User: The target is nitrile hydratase from Chloroflexota.

Target sequence: MTPRWQNWNGSGSSVAESETARYRPGDRVRIRVGTPPTHFRTPEYIQGKEGRIDFLYGAFKNPESLAYGGGGLPAQPLYRVEFDQTELWQDYSGPDTDTLLIDIYQHWLESI

Starting minibinder: QKPIWKVEFEYKGKKAIVYLTSENIGKEIIVTFDEKGEDTVTILFEKIGNKNRIKITHSKSRGAGKNKHKIERLDR

A model of the two together, with the target as the first chain:
Amino acid sequence: MTPRWQNWNGSGSSVAESETARYRPGDRVRIRVGTPPTHFRTPEYIQGKEGRIDFLYGAFKNPESLAYGGGGLPAQPLYRVEFDQTELWQDYSGPDTDTLLIDIYQHWLESI
Amino acid sequence: QKPIWKVEFEYKGKKAIVYLTSENIGKEIIVTFDEKGEDTVTILFEKIGNKNRIKITHSKSRGAGKNKHKIERLDR
């Protein structure tokens, strides 16, 4: 059975489908742990770590969908997430005010 | 200039090492991993108040998560 596609209520501009942003600057998040079968952007060393949302860029086509020939929809919110360097590296010798910022798509984030 | 950080990458079987100094504050460093310049890592070192921030961005989203990175502070 084919999906129904009957709810185009305007002539043209409803083309991009995106997930609604769930997080705001200052929110604490955890990075999911996983080895999905698709390619993924989230570095392995950041997985399972806690960070804080620094900035919301907007929604962009999902690269994991695009890697397998999909259209990248629904577009996913992309965030800059800030991590304390001391939490990332066992032998980090810098101060606890040193941070690392990585761009992470919403589907890799969990609420704490 | 004495290096403050050592940023190591292992990406697609290639290793790269970038040393950041005070001259890199506020400037992007782009490391390129392919002949066409499409597969890059961008490093931005910022100083915000008393915080030192490093931002790392991969130009390609596919496969970047499997690469090794390590950041070391050197001036301690």

All structures and outcomes here are computed predictions, not measurements. What does the binder edit R73→Q do in the first round?

Expert: R73, on the binder's sixth strand, rests against target Y92 and G94, forms a salt bridge with D98 and hydrogen-bonds to S93 through its backbone. The edit is expected to hurt badly. The variant cannot be placed reliably on the target, so its contacts are unknown. Glutamine may be too small to cover this target loop.

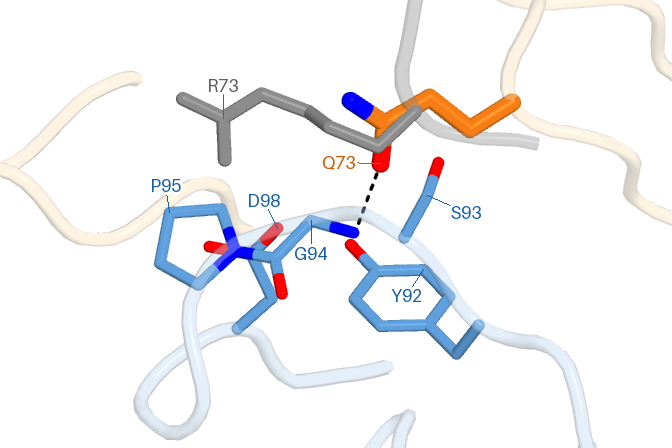
R73→Q beside target Y92, G94 and D98, with the old side chain gray, the new one orange and target residues blue. Each close-up shows one of several predicted models, with close polar atoms joined by dashes; the text counts only contacts that most of the models share.

User: What about K55→Y on the starting design?

Expert: K55, on the binder's fifth strand, lies against target L101 and R80, placing like charges close together. Tyrosine is expected to help, and this becomes the best design so far. It keeps that packing and hydrogen-bonds to target Y57 and D103, while binder T57 also gains a bond to D103. The benefit probably comes from replacing a repelled charge with a neutral, polar ring.

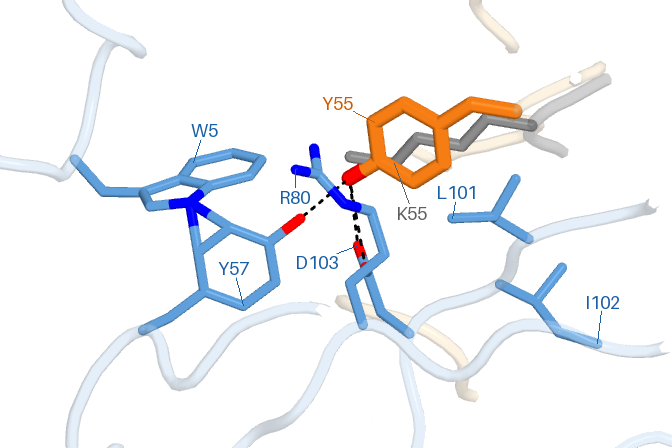
K55→Y with target Y57, R80, L101 and D103.

User: Keeping Y55, how does R62→L fare?

Expert: R62 sits in a binder loop and touches target L78 and D103. The edit is expected to make little difference and is not kept. The backbone at binder positions 59, 60 and 62 now bonds to target R41, but other contacts go, including binder R53's salt bridge with target E82. Gains and losses may cancel.

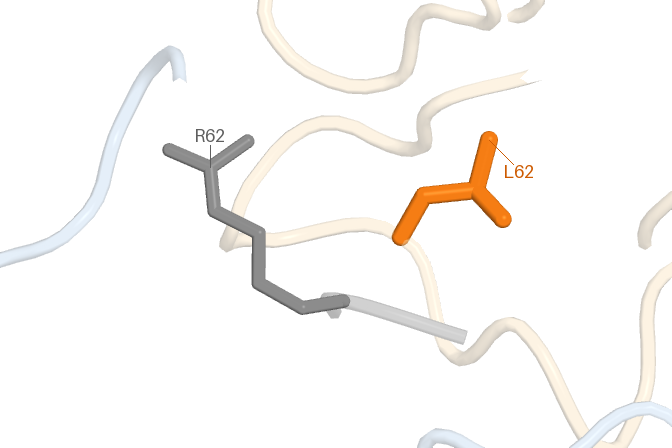
R62→L, with the old binder laid onto the new pose and no target residue near enough to draw.

User: And R62→I?

Expert: Replacing the same arginine beside target L78 and D103 is again expected to be neutral, so R62 stays. Isoleucine also bonds to target R41 through its backbone, an interaction that needs no particular side chain.

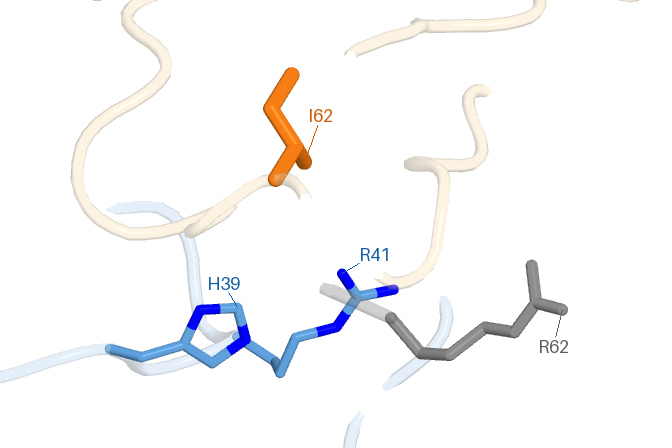
R62→I near target H39 and R41, with the old binder laid onto the new pose.

User: What happens with I54→F, Y55→W, R62→L and G65→Y together?

Expert: Binder I54 pairs backbones with target T99 and L101 and touches L100, while Y55 bonds to target Y57 and D103. In the loop, R62 meets target L78 and D103, and G65 pairs with target R41's backbone. This set is expected to hurt severely and is dropped. F54 keeps the pairing but leaves target L100, W55 loses the bond to target Y57, L62 has no stable partner, and Y65 trades its backbone bond for contact with target H39 and F40. The added bulk may fit poorly, though no single edit can be blamed.

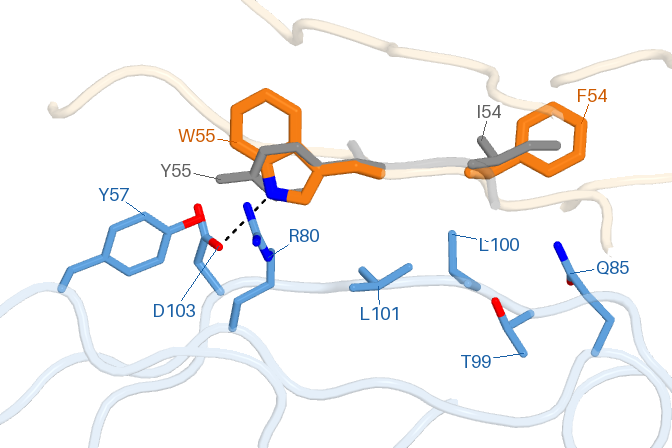
Y55→W and I54→F with target Y57, R80, L100, L101 and D103.

User: How about R62→A?

Expert: This removes most of the side chain that reaches target L78 and D103. It is expected neither to help nor to hurt, and is left out. Alanine settles against target H39. With leucine and isoleucine also tolerated, arginine's contacts seem dispensable.

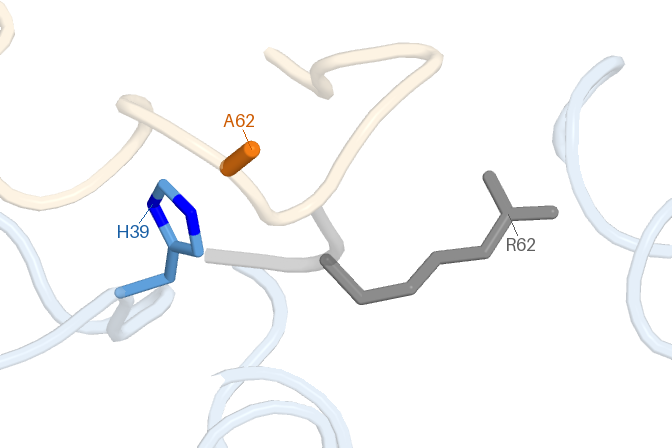
R62→A near target H39, with the old binder laid onto the new pose.

User: What does K66→L do?

Expert: K66, in the same binder loop, forms a salt bridge with target E44. No real change is expected, and lysine stays. Leucine only grazes target F40, which suggests the lost bridge is worth little, as is common for charges exposed to water.

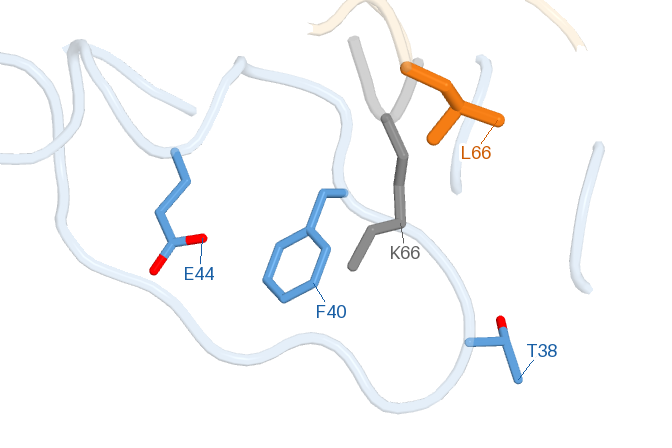
K66→L with target T38, F40 and E44.

User: And T57→G in the next round?

Expert: T57, on the binder's fifth strand, hydrogen-bonds to target D103. The design is expected to fare about the same, so the edit is not adopted. Glycine hardly reaches D103, and binder Y55 loses its bond to target Y57. Neither bond appears essential.

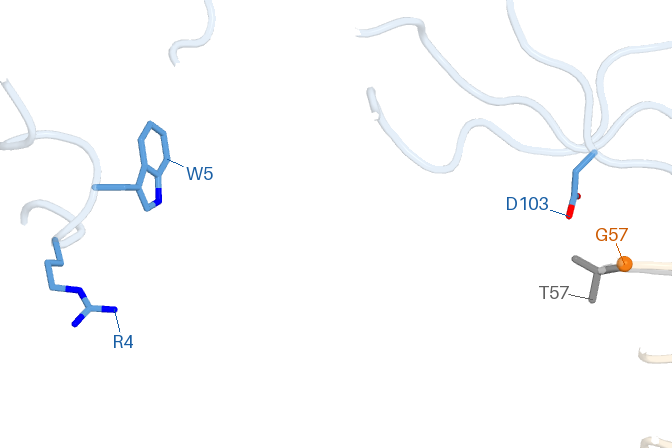
T57→G with target R4, W5 and D103.

User: What about Y55→R?

Expert: Binder Y55 lies over target R80 and L101 and bonds to Y57 and D103. Arginine is expected to hurt, so tyrosine remains. R55 still touches target R80 and L101, but loses the hydrogen bonds and puts a positive charge back beside R80. As with lysine, repulsion is a likely cause.

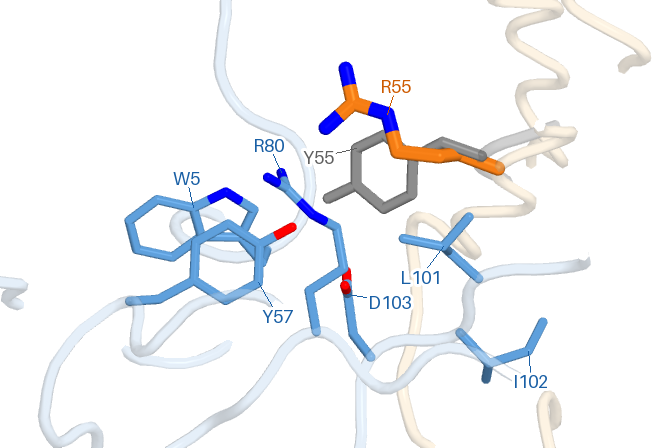
Y55→R with target Y57, R80, L101 and D103.

User: How do N52→S, R53→K, I56→V and K70→R fare as a group?

Expert: Binder N52 bonds to target T97, D98 and T99, and R53 forms salt bridges with target D54 and E82. I56 touches target L100 and pairs with L101's backbone, while K70 leans on target W89. The group is expected to hurt and is set aside. S52 retains only target T99, K53 loses target D54, V56 no longer reaches target L100, and R70 still meets target W89. Shorter side chains along the fifth strand may be responsible, but their effects cannot be separated.

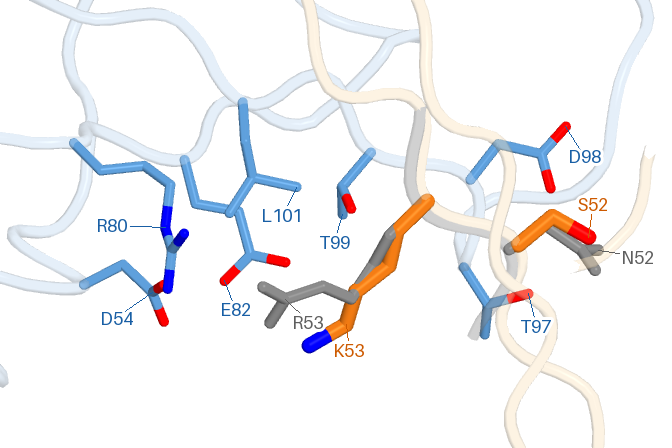
R53→K and N52→S with target D54, E82, T97, D98 and T99.

User: What does H69→L do?

Expert: H69, on the binder's sixth strand, touches and hydrogen-bonds to target Y45. The edit is expected to help, and it joins Y55 in the best design so far. Leucine gives up the bond but nestles among target Y45, W89 and L100. This largely hydrophobic patch probably suits a nonpolar side chain better than histidine.

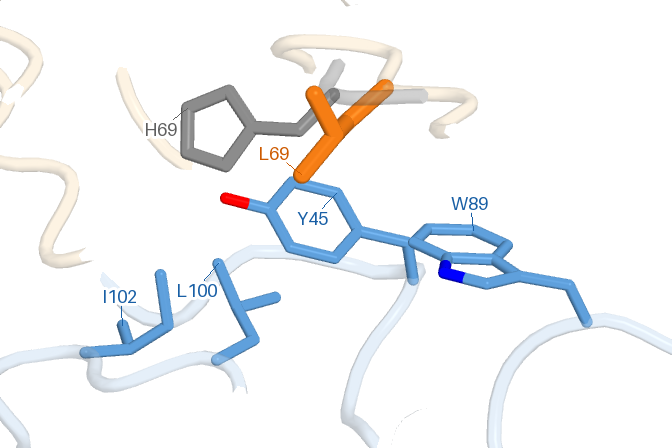
H69→L with target Y45, W89, L100 and I102.

User: On that design, what about Y55→H, R62→L, G63→N and R76→Q?

Expert: Binder Y55 bonds to target Y57 and D103. R62 now touches target H39, G63's backbone bonds to that same residue, and terminal R76 just brushes target S93. Together the edits are expected to help, and all four enter the best design so far. H55 keeps target R80, L101 and D103 but loses Y57. L62's backbone bonds to target R41, N63 rests on target H39 and bonds to F40's backbone, and Q76 lies against target S93. A better fit between the loops is plausible, but no edit earns the credit individually, and R62→L alone is neutral in the earlier round.

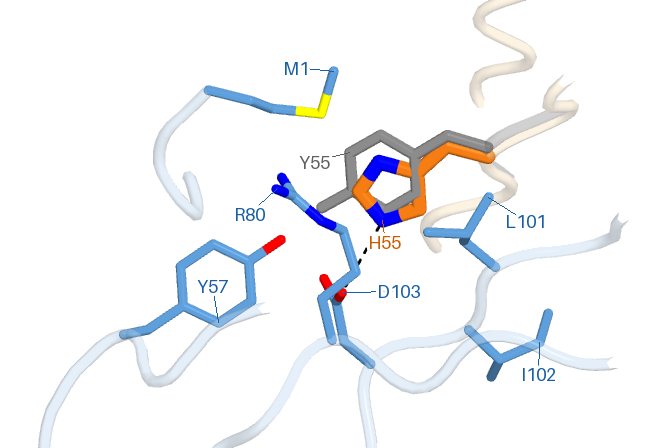
Y55→H with target Y57, R80, L101 and D103.

User: And L44→Q?

Expert: L44, on the binder's fourth strand, has no lasting contact with the target. The edit is expected to have little effect and is not kept. Glutamine finds no partner either, so the position probably lies outside the interface.

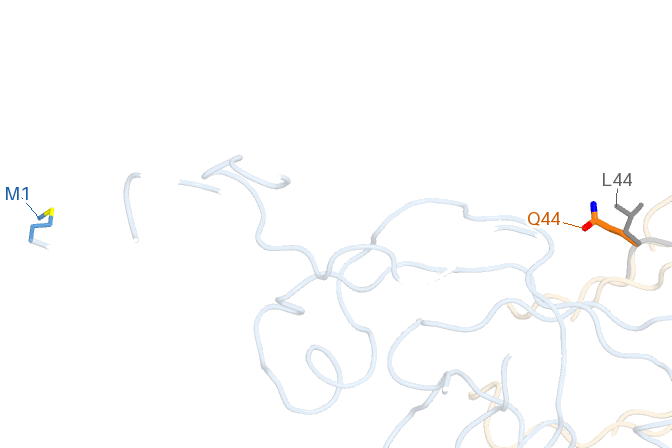
L44→Q with target M1.

User: What happens with H55→R, L62→I, N63→D and I71→F?

Expert: Binder H55 bonds to target D103 beside R80, L62 and N63 hold the target loop from H39 to R41, and I71 touches target Q85 and W89. This round is expected to hurt, so none of it carries forward. R55 loses the bond and brings positive charge near target R80, while I62 and D63 preserve the loop contacts. F71 reaches target L100, but binder L69 loses target W89 and L100. Repulsion would fit the earlier Y55→R result, though crowding by phenylalanine may also contribute.

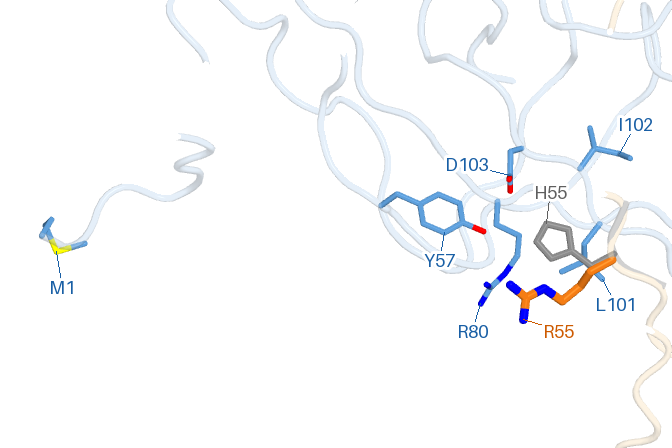
H55→R with target R80, L101 and D103.

User: How does G65→L fare?

Expert: G65, in the binder loop, pairs its backbone with that of target F40. Leucine is expected to hurt, and glycine stays. L65 loses the pairing and only skims target T42, P43, E44 and Q47, while binder H58 and S59 lose their backbone bonds to target R41. The loop may need glycine's small size or flexibility to lie close.

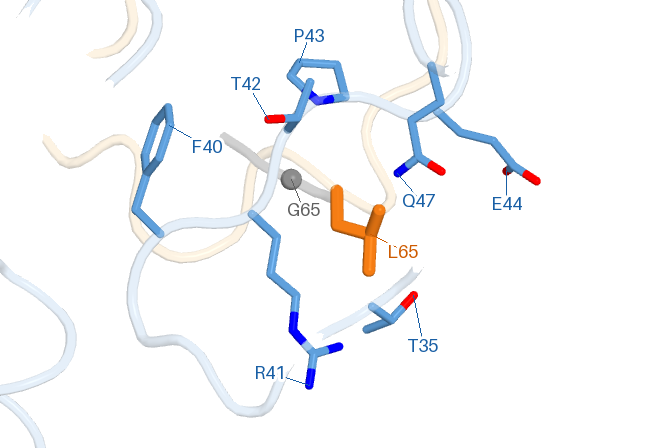
G65→L with target F40, R41, T42, P43, E44 and Q47.

User: What about R53→T, I54→V, H55→W and G65→V?

Expert: Binder R53 bridges to target D54 and E82, I54 lies along target T99 to L101, H55 bonds to target D103, and G65 pairs with target F40. The combination is expected to hurt greatly and is discarded. The binder shifts on the target. T53 bonds to target T99 but lacks the salt bridges, V54 keeps its contacts, W55 bonds to target Y57 instead of D103, and V65 scarcely meets target P43. Lost charge pairing and a disturbed loop could both matter, though neither is isolated here.

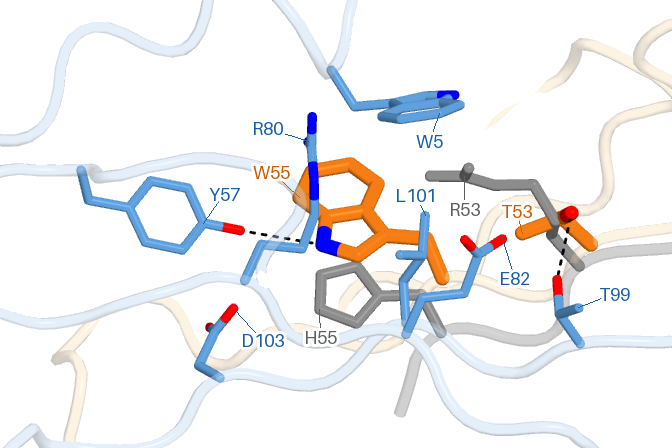
H55→W and R53→T with target Y57, R80, E82, T99 and D103.

User: And R73→Y?

Expert: Binder R73 covers target Y92 and G94, bonds to S93 through its backbone and bridges to D98. Tyrosine is expected to do about as well, so arginine is retained. The ring spreads along target Y92, S93, G94 and P95 without a salt bridge. Given glutamine's poor result, covering this loop seems to matter more than charge.

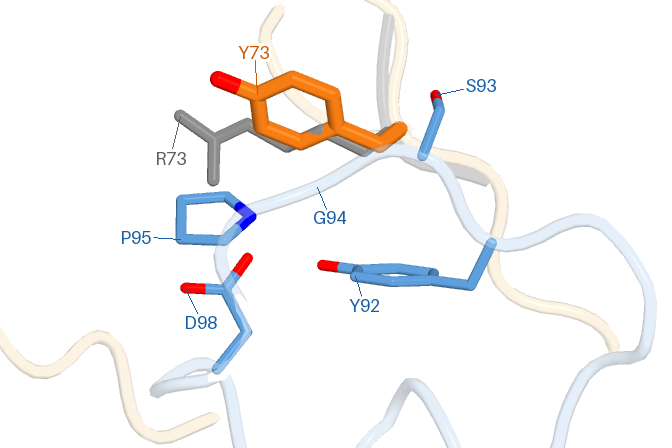
R73→Y with target Y92, S93, G94, P95 and D98.

User: Which design is best overall?

Expert: It carries K55→H, R62→L, G63→N, H69→L and R76→Q. It is predicted to be far better than the start, and its interface is modelled with confidence.

Its sequence: QKPIWKVEFEYKGKKAIVYLTSENIGKEIIVTFDEKGEDTVTILFEKIGNKNRIHITHSKSLNAGKNKLKIERLDQ

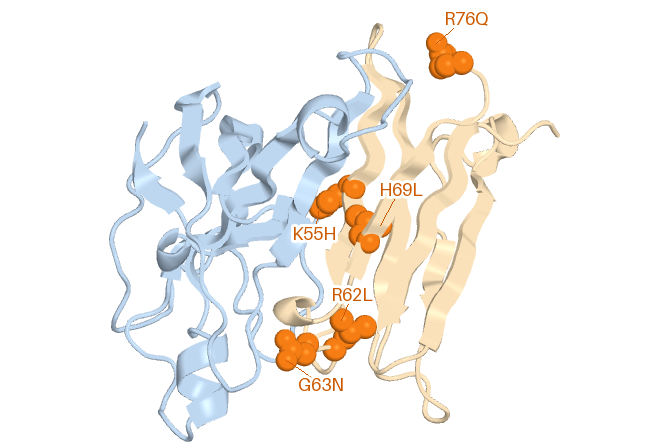
The whole final complex, with the target pale blue, the binder pale orange and side chains that differ from the start as orange spheres.

User: What does this target want from a binder?

Expert: The predictions favor a strand whose positions 52, 54 and 56 pair backbones with target T97, T99 and L101. Isoleucines at 54 and 56 cover target L100, and R53 reaches target D54 and E82, although these positions change only in groups. Binder position 55 suits tyrosine or histidine, which can sit beside target R80 and bond to D103.

On the binder's sixth strand, they favor leucine at 69 against target Y45, W89 and L100, with binder I71 alongside, and a large side chain at 73, arginine or tyrosine, over target Y92 and G94. The binder loop holds target F40 and R41 mostly through backbone bonds and does best with glycine at 65. Binder positions 44, 57, 62 and 66 tolerate the single edits tried.

The predictions argue against positive charge at 55, bulk at 65 and glutamine at 73, and more tentatively against shortening several side chains along the pairing strand at once.